The target was a CdiI immunity protein domain-containing protein from Nocardioides, or possibly one domain of it: METRALRHFMGAYLHQDFDLVGSVEDNLALFVRQSPALAAALSDEVADLLAHPFTDGELERLLDEMGCEASPPVGKTYRDWLTQIADRVRRTTA

The starting design was a minibinder of 86 residues: PRRRYYRRRRRRRSRSELLESPAFRRAYDYYERVFLEALRENPGRSPEDILDEIYREAARILNFDDRTSRMYILIFAFLLDEVEAQ

Modelled complex:
């Protein structure tokens, strides 16, 4: 399972100071602009990850290991959140 | 159900606090000069596009790892904010 783009987005963009750039969506847009080749791979990596029967707690731990300091919006699971990120990056790189 | 209290909250830093770091400040000042020169030399181009090109070239030359990328990502975001704040 390839996670290179996901690890880079989580670790380099959604780090401790991510909100100085802006929202998660602002960081994603910046990722697409700065690293278009990696960003183009992100949606497929997320789809592959979500094909596994990970619990929400397991997904949280995986993203935390990657360096993610952002959390899903209130009322959203990590699975829902990752799906939204994948959908947005797909639209942005289409 | 799993509890969500193992994640440590890291202290958020301000833009001013980051610019007090000597390494951050030196890199910021250098790329500010590069950016302003590129703007002057390319008056018809979008500042955002110019910054994106400078970032990608710096990342390529310096072979950024994830940690190094964090500092430069913030620097270039701050530079764009300054131009757009006009």
């Amino acid at each position: 399972m390839e996670t290179r783009a996901l690890r880079h987005f989580m670790g380099a963009y959604l780090h401790q100071d991510f909100d100085l750039v802006g929202s998660v969506e602002d960081n994603l847009a910046l990722f697409v602009r700065q690293s278009p080749a990696l960003a183009a791979a992100l949606s497929d990596e997320v789809a592959d990850l979500l094909a596994h029967p990970f619990t929400d707690g397991e997904l949280e731990r995986l993203l935390d290991e990657m360096g993610c300091e952002a959390s899903p919006p209130v009322g959203k699971t990590y699975r829902d959140w990752l799906t939204q990120i994948a959908d947005r990056v797909r639209r942005t790189t289409a | 159900p799993r509890r969500r209290y193992y994640r440590r909250r890291r202290r958020r830093r301000s833009r001013s606090e980051l610019l007090e770091s000597p390494a951050f400040r030196r890199a910021y000042d250098y790329y500010e000069r590069v950016f302003l020169e590129a703007l002057r030399e390319n008056p018809g181009r979008s500042p955002e596009d110019i910054l994106d090109e400078i970032y990608r070239e710096a990342a390529r030359i310096l072979n950024f790892d994830d940690r190094t990328s964090r500092m430069y990502i913030l620097i270039f975001a701050f530079l764009l904010d300054e131009v757009e704040a006009q």

The site centred on a target loop running through His15, Gln16 and Asp17. Helical residues lay around it, including His8, Gly11, Ala12 and Tyr13 before the loop, Asp19 and Leu20 after it, and Arg33 and Gln34 further along the chain. The binder met the acidic residues with an arginine-rich loop, set its third helix against Arg33 and Gln34, and laid its fourth helix across the stretch from His8 to Leu20. All structures and outcomes described here came from computation, and none from experiment. Each mutant was compared with the parent sequence, meaning the best design up to that point.

The first substitution, D66E, lengthened an aspartate in the binder's fourth helix that hydrogen-bonded to target His8. The mutant ranked far worse. Glu66 lay against target Gly11 and Ala12 without the histidine bond, which suggested that the extra methylene placed the carboxylate poorly.

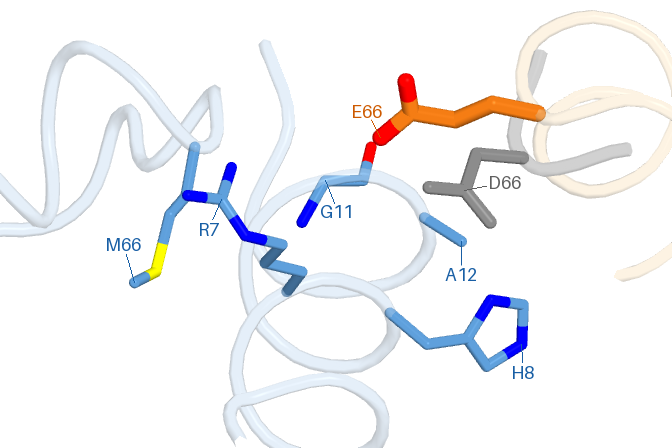
D66E is shown near target His8, Gly11 and Ala12, with the old side chain in gray, the new one in orange and target residues in blue. These views use one predicted model apiece and draw its polar contacts as dashes; the text follows the consensus of the predictions, so the two can differ.

D49E made the same extension in the third helix, where the binder's Asp49 formed a salt bridge with target Arg33. The ranking hardly moved, and the parent sequence was retained. Glu49 found no lasting partner, and the backbone hydrogen bond from binder Glu48 to Arg33 also disappeared. Neither interaction seemed essential, perhaps because binder Asp52 also paired with that arginine.

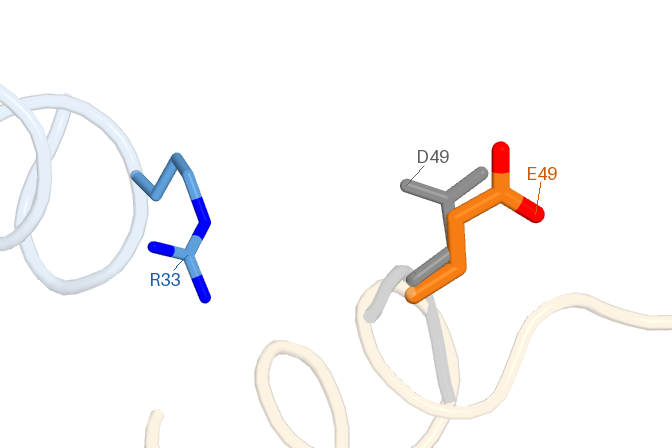
D49E is shown beside target Arg33.

In the binder's loop, R13F replaced an arginine that lay against target Asp17 and held it through both a salt bridge and a backbone hydrogen bond. The result was a predicted loss. Phe13 kept only the backbone bond, and binder Arg11 lost its own to target Gln16. An uncharged ring probably had little to offer the carboxylate.

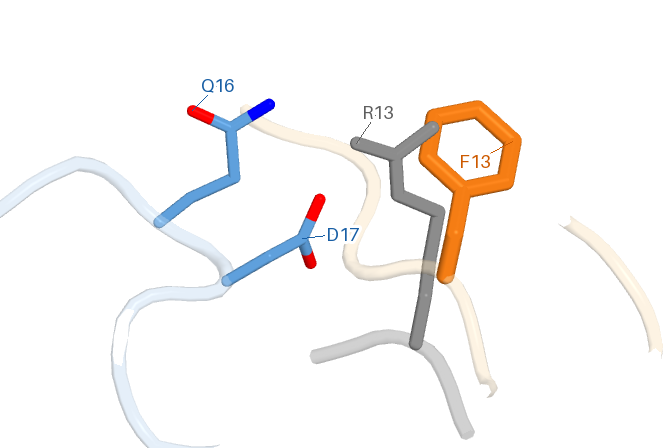
R13F appears with target Gln16 and Asp17.

F76M exchanged a ring in the fourth helix, which only grazed target Gln34, for a flexible thioether chain. This mutant ranked level with the parent sequence and was not adopted. Met76 stayed just as peripheral, so the shape of this hydrophobic side chain seemed to matter little. The backbone bond of binder Glu48 again vanished without evident cost.

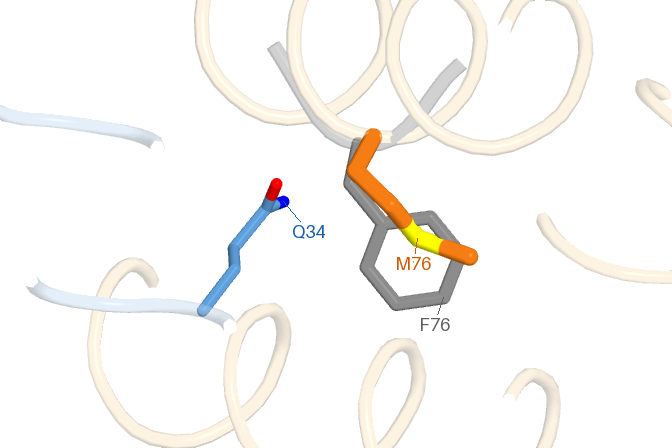
F76M is drawn next to target Gln34.

The binder's Arg70, in the fourth helix, hydrogen-bonded to the backbone of target Gly11 and rested on Ala12 and His15. Its substitution by glutamine, R70Q, was expected to hurt. Gln70 nevertheless reproduced those contacts, and binder Leu74 added packing against target Asp17 and Leu20. With only the apparently dispensable Glu48 bond missing, the contacts did not explain the decline.

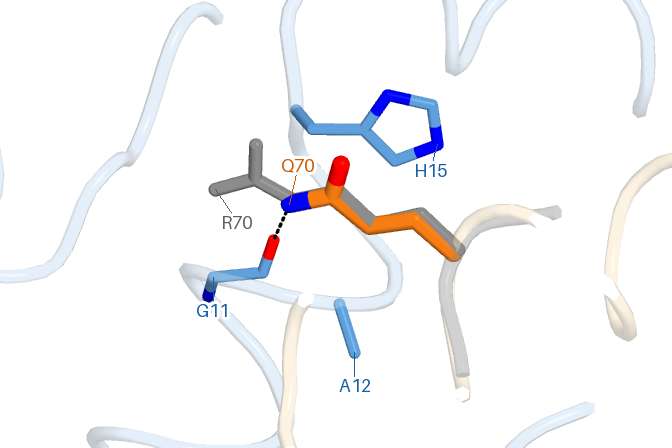
R70Q is shown among target Gly11, Ala12 and His15.

R70K kept the positive charge at that position while removing the guanidinium group of the residue that bonded to target Gly11. It also ranked worse. Lys70 touched His15 but neither bonded to the target backbone nor packed against Ala12. Charge alone appeared insufficient here.

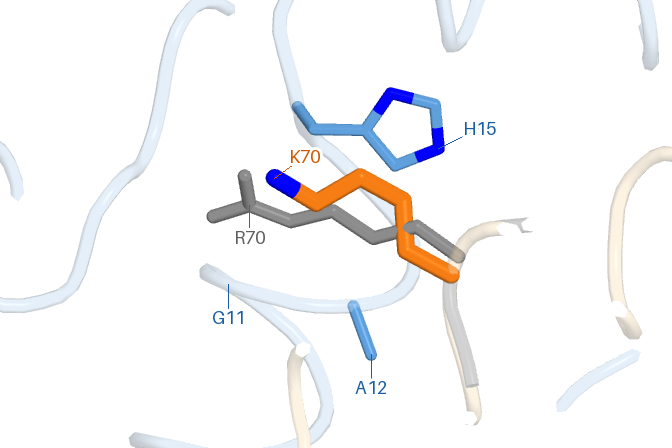
R70K is shown with target Gly11, Ala12 and His15.

R13Q put a neutral amide in place of the loop arginine that paired with target Asp17. A predicted loss followed. Gln13 retained the backbone bond and made a side-chain hydrogen bond to Asp17, while binder Arg7 gained a salt bridge to target Glu60 and binder Leu74 reached target Leu20. These additions apparently could not replace the original ion pair and packing. As with phenylalanine, the likely cost was the removal of a long cationic side chain facing an acid.

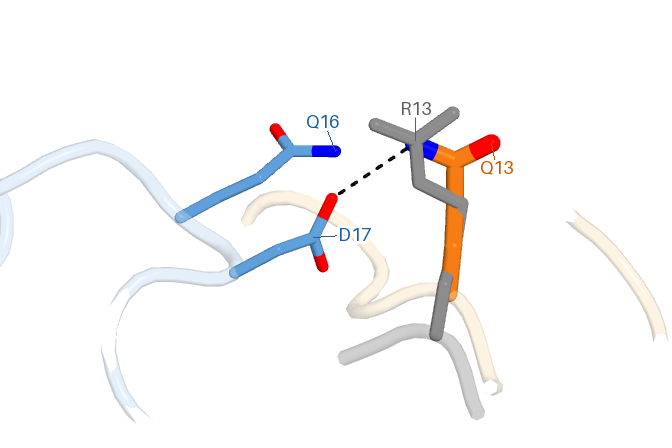
R13Q is drawn beside target Gln16 and Asp17.

R70H introduced a compact imidazole where the binder's arginine had contacted target Gly11, Ala12 and His15. The mutant ranked better and became the parent sequence. His70 still lay against Ala12 and His15 but now hydrogen-bonded to the backbone of Ala12 and Gln16. The binder shifted on the target: its Arg13 met Gln16, its Ala77 met Val21, and its Leu74 moved from His15 to Asp17, while its Glu48 gave up the backbone bond to Arg33. A short, rigid ring able to donate and accept hydrogen bonds probably matched the exposed backbone better than the flexible side chains had, although the altered pose may have contributed.

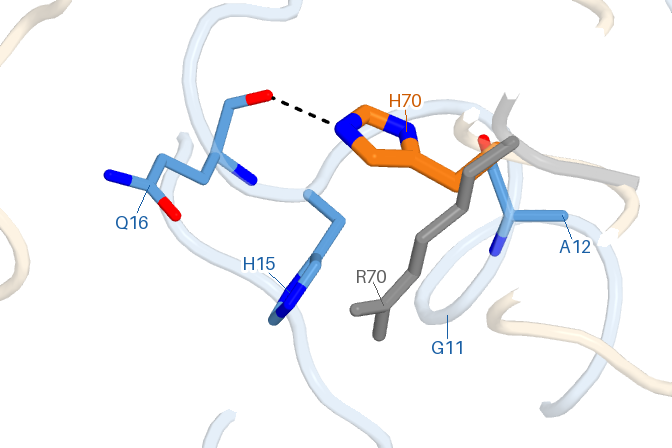
R70H appears among target Gly11, Ala12, His15 and Gln16.

With His70 in place, R56Y altered a third-helix arginine that bonded to the backbone of target Arg33 and leaned on Gln34. The predicted loss was large. Tyr56 kept both contacts and even added a hydrogen bond to the Gln34 backbone, so the contacts gave no explanation. A broad, stiff ring may have been hard to accommodate at the end of this target helix.

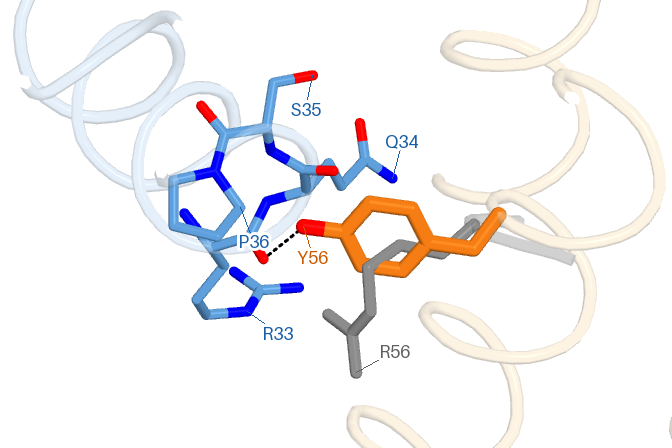
R56Y is shown near target Arg33, Gln34, Ser35 and Pro36.

R56W placed an indole at the same position, again removing the arginine that met target Arg33 and Gln34. This mutant too ranked far worse. No reliable bound arrangement emerged, and its contacts could not be read. Together with the tyrosine result, it suggested that aromatic bulk was poorly tolerated there.

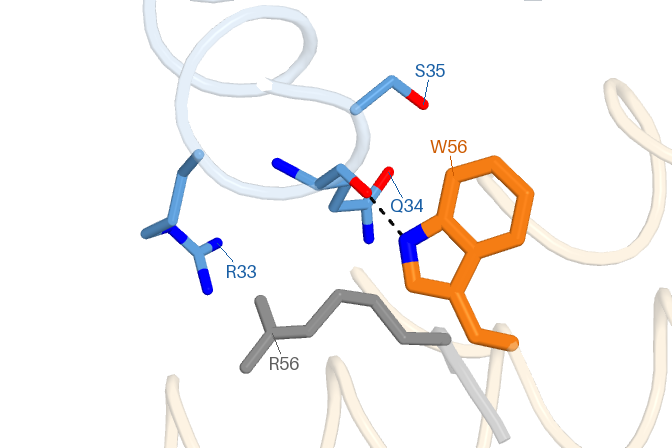
R56W is drawn with target Arg33, Gln34 and Ser35.

The neighbouring binder residue, Tyr55, also rested against target Gln34, and Y55F removed only its hydroxyl. The substitution was expected to hurt. Phe55 preserved the packing, leaving no lost contact to account for the result. The hydroxyl may have suited the polar surroundings better than a bare ring edge did.

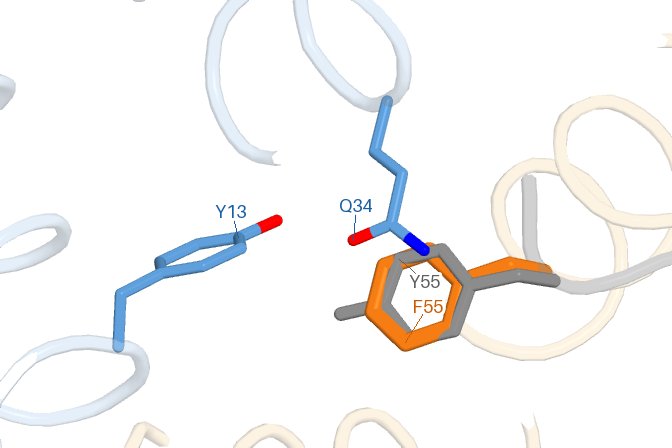
Y55F appears alongside target Tyr13 and Gln34.

Y30E replaced a tyrosine in the binder's second helix that had no persistent contact with the target. It brought a predicted gain and was carried forward with His70 in the parent sequence. Glu30 did not engage the target either, although binder Asp66 gained packing against target Gly11. The benefit was presumably indirect. A glutamate might have favoured the helical fold or offset some of the binder's abundant positive charge, but the contacts established neither possibility.

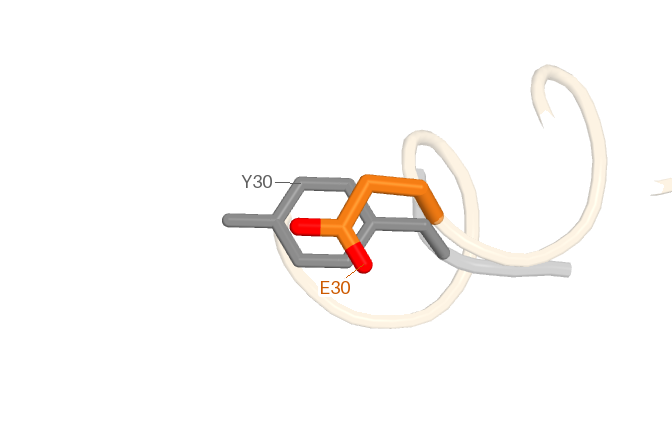
Y30E is shown with no target residue close enough to be drawn.

In this parent sequence, binder Arg56 simply packed against target Gln34. Changing it to glutamine, R56Q, left the ranking essentially unchanged, and arginine stayed. Gln56 maintained the packing and hydrogen-bonded to the backbone of target Arg33 and Gln34. Set beside the aromatic mutants, this implied that a slender, flexible polar side chain mattered more than a positive charge.

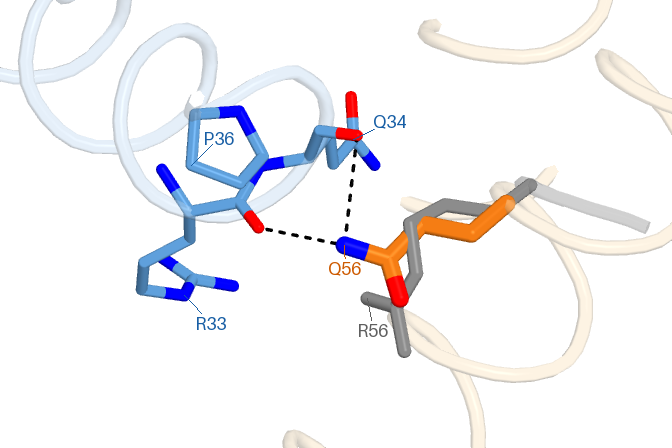
R56Q is shown beside target Arg33, Gln34 and Pro36.

R3Q neutralised a loop arginine near the binder's amino terminus that had no regular partner on the target. Neither gain nor loss was predicted, and the substitution was set aside. Gln3 was equally unengaged. Unlike Arg13, this arginine had no salt bridge to the target to lose, which probably explained the tolerance.

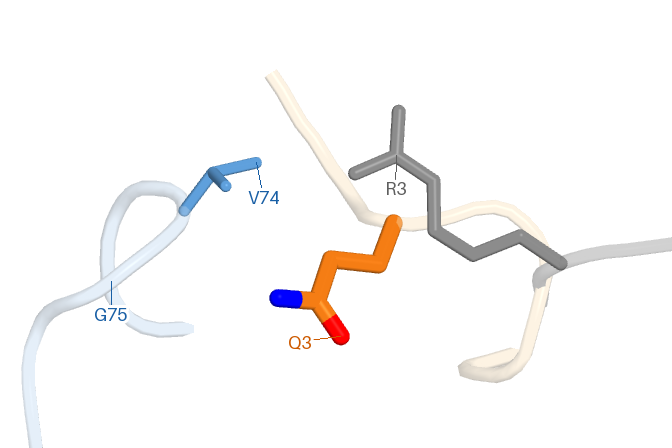
R3Q is shown near target Val74 and Gly75, with the old binder laid onto the new pose.

D52S shortened a third-helix aspartate that formed a salt bridge with target Arg33 and a hydrogen bond with Gln34. The mutant ranked about the same and was not kept. Ser52 made only glancing contact with Gln34, and binder Leu74 drew away from target Asp17. Nearby acids on the binder, Glu48 and Asp49, may have preserved enough attraction for Arg33.

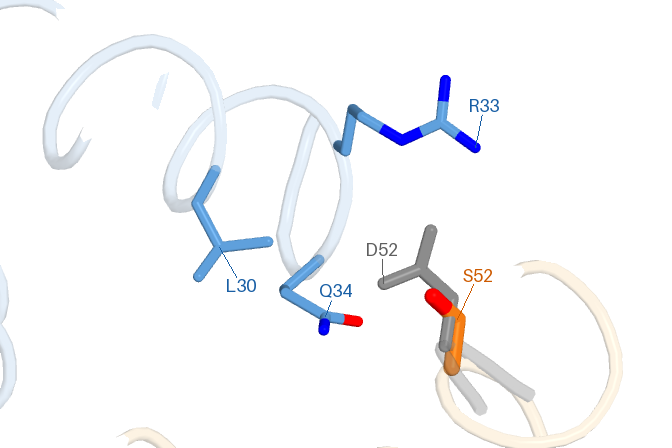
D52S appears with target Leu30, Arg33 and Gln34.

The binder's Arg11 formed a backbone hydrogen bond with target Gln16, and R11K exchanged it for another basic residue. The effect was neutral, so the parent sequence stood. Lys11 merely brushed Gln16 and Asp17, and binder Arg67 lost its hydrogen bond and packing with target His15. Those contacts appeared to contribute little to the ranking.

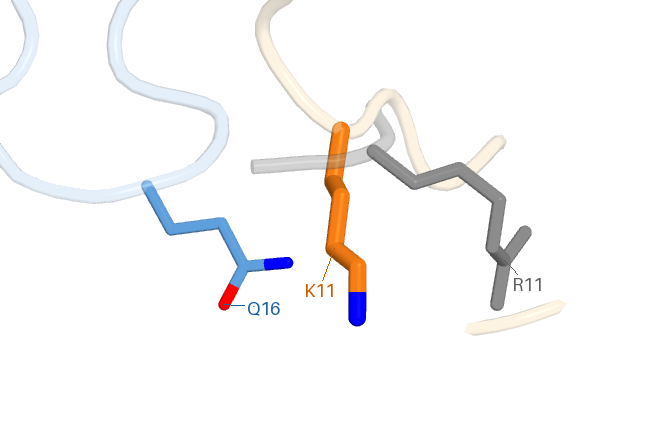
R11K is drawn next to target Gln16.

D66E was then made in the parent sequence carrying His70 and Glu30, where Asp66 bonded to target His8 and nestled against Gly11 and Ala12. It ranked worse. This time Glu66 kept the hydrogen bond, but its packing moved to target Arg7 and His8. In neither background did glutamate combine the His8 bond with packing at Gly11 and Ala12, suggesting that aspartate had the more suitable reach.

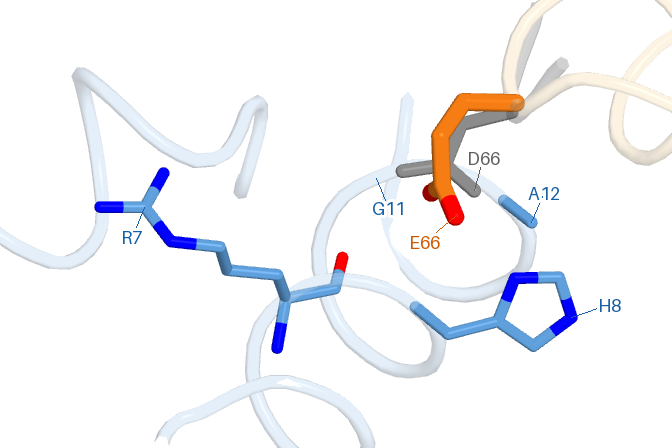
D66E is shown among target Arg7, His8, Gly11 and Ala12.

H70F kept an aromatic ring but removed the nitrogens of the histidine, which bonded to the backbone of target Ala12 and Gln16 and lay against Ala12 and His15. A large predicted loss resulted. The mutant could not be placed on the target with confidence. A somewhat larger ring incapable of those hydrogen bonds was probably a poor match for the polar backbone.

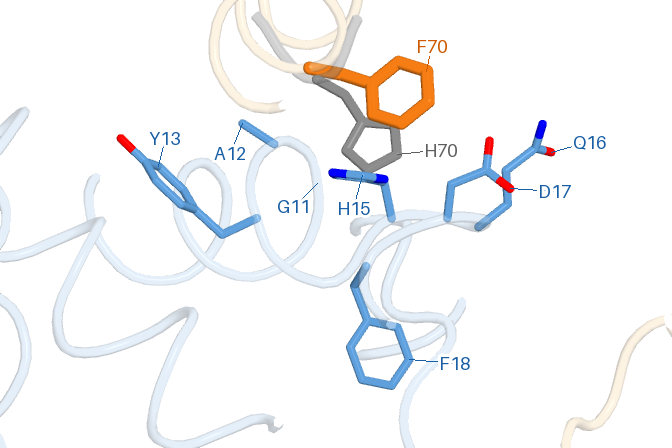
H70F is drawn with nearby target residues, including Ala12, His15 and Gln16.

H70R restored the original arginine in place of the histidine that linked the backbones of target Ala12 and Gln16. The reversion ranked far worse. Arg70 still touched Ala12 and His15 but made no backbone hydrogen bond. Binder Leu74 gained contact with target His15 and Leu20, whereas binder Arg10 lost its salt bridge and packing with target Glu69, and binder Arg13 left target Gln16. Histidine thus seemed to support both the local bonds and a pose that favoured the binder's loop.

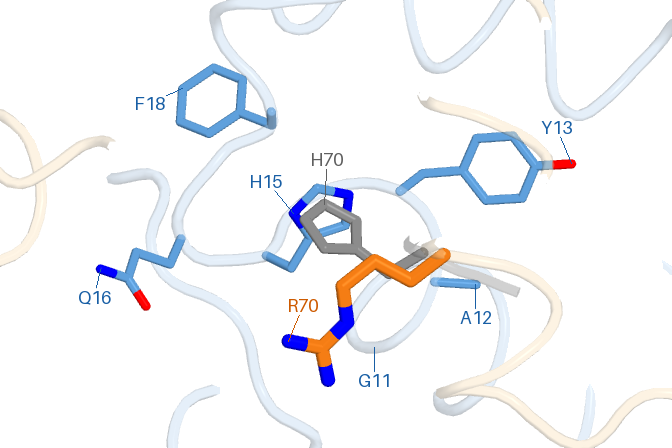
H70R appears with surrounding target residues, including Gly11, Ala12, His15 and Gln16.

The best design overall carried Y30E and R70H, had a confidently predicted interface, and ranked far better than the start: PRRRYYRRRRRRRSRSELLESPAFRRAYDEYERVFLEALRENPGRSPEDILDEIYREAARILNFDDRTSHMYILIFAFLLDEVEAQ

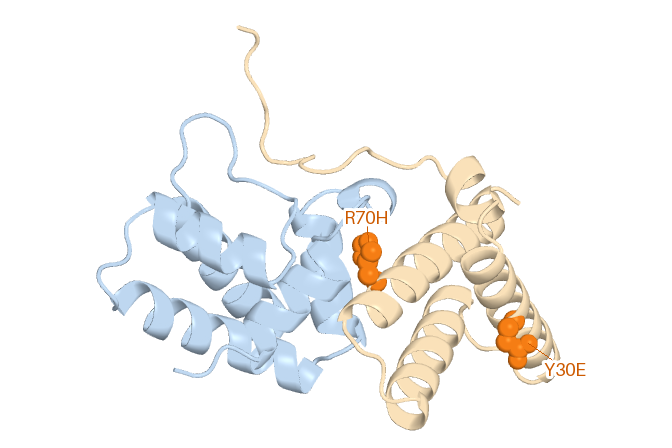
The final complex is shown with the target in pale blue, the binder in pale orange, and the side chains introduced by Y30E and R70H as orange spheres.

The predictions favoured a binder whose fourth helix fitted short polar side chains closely against the target. Histidine was preferred at position 70, where it bonded to the backbone of target Ala12 and Gln16, and aspartate at position 66, beside target His8. Further along that helix, Ile73, Leu74, Phe76, Ala77 and Phe78 supplied nonpolar packing, though only position 76 was varied, and it accepted methionine. In the binder's loop, arginine was favoured at position 13 opposite target Asp17, while Arg10 and Arg12 made untested salt bridges to target Glu69 and Asp19.

Against target Arg33 and Gln34, the predictions favoured tyrosine over phenylalanine at binder position 55 and a flexible polar residue, arginine or glutamine, at 56. The salt bridges from positions 49 and 52 were individually dispensable, and glutamate at 30 was expected to help from outside the interface. The changes to avoid, on this computed evidence, were aromatic bulk at 56, a longer acid at 66, loss of the positive charge at 13, and either a flexible chain or a nonpolar ring in place of His70.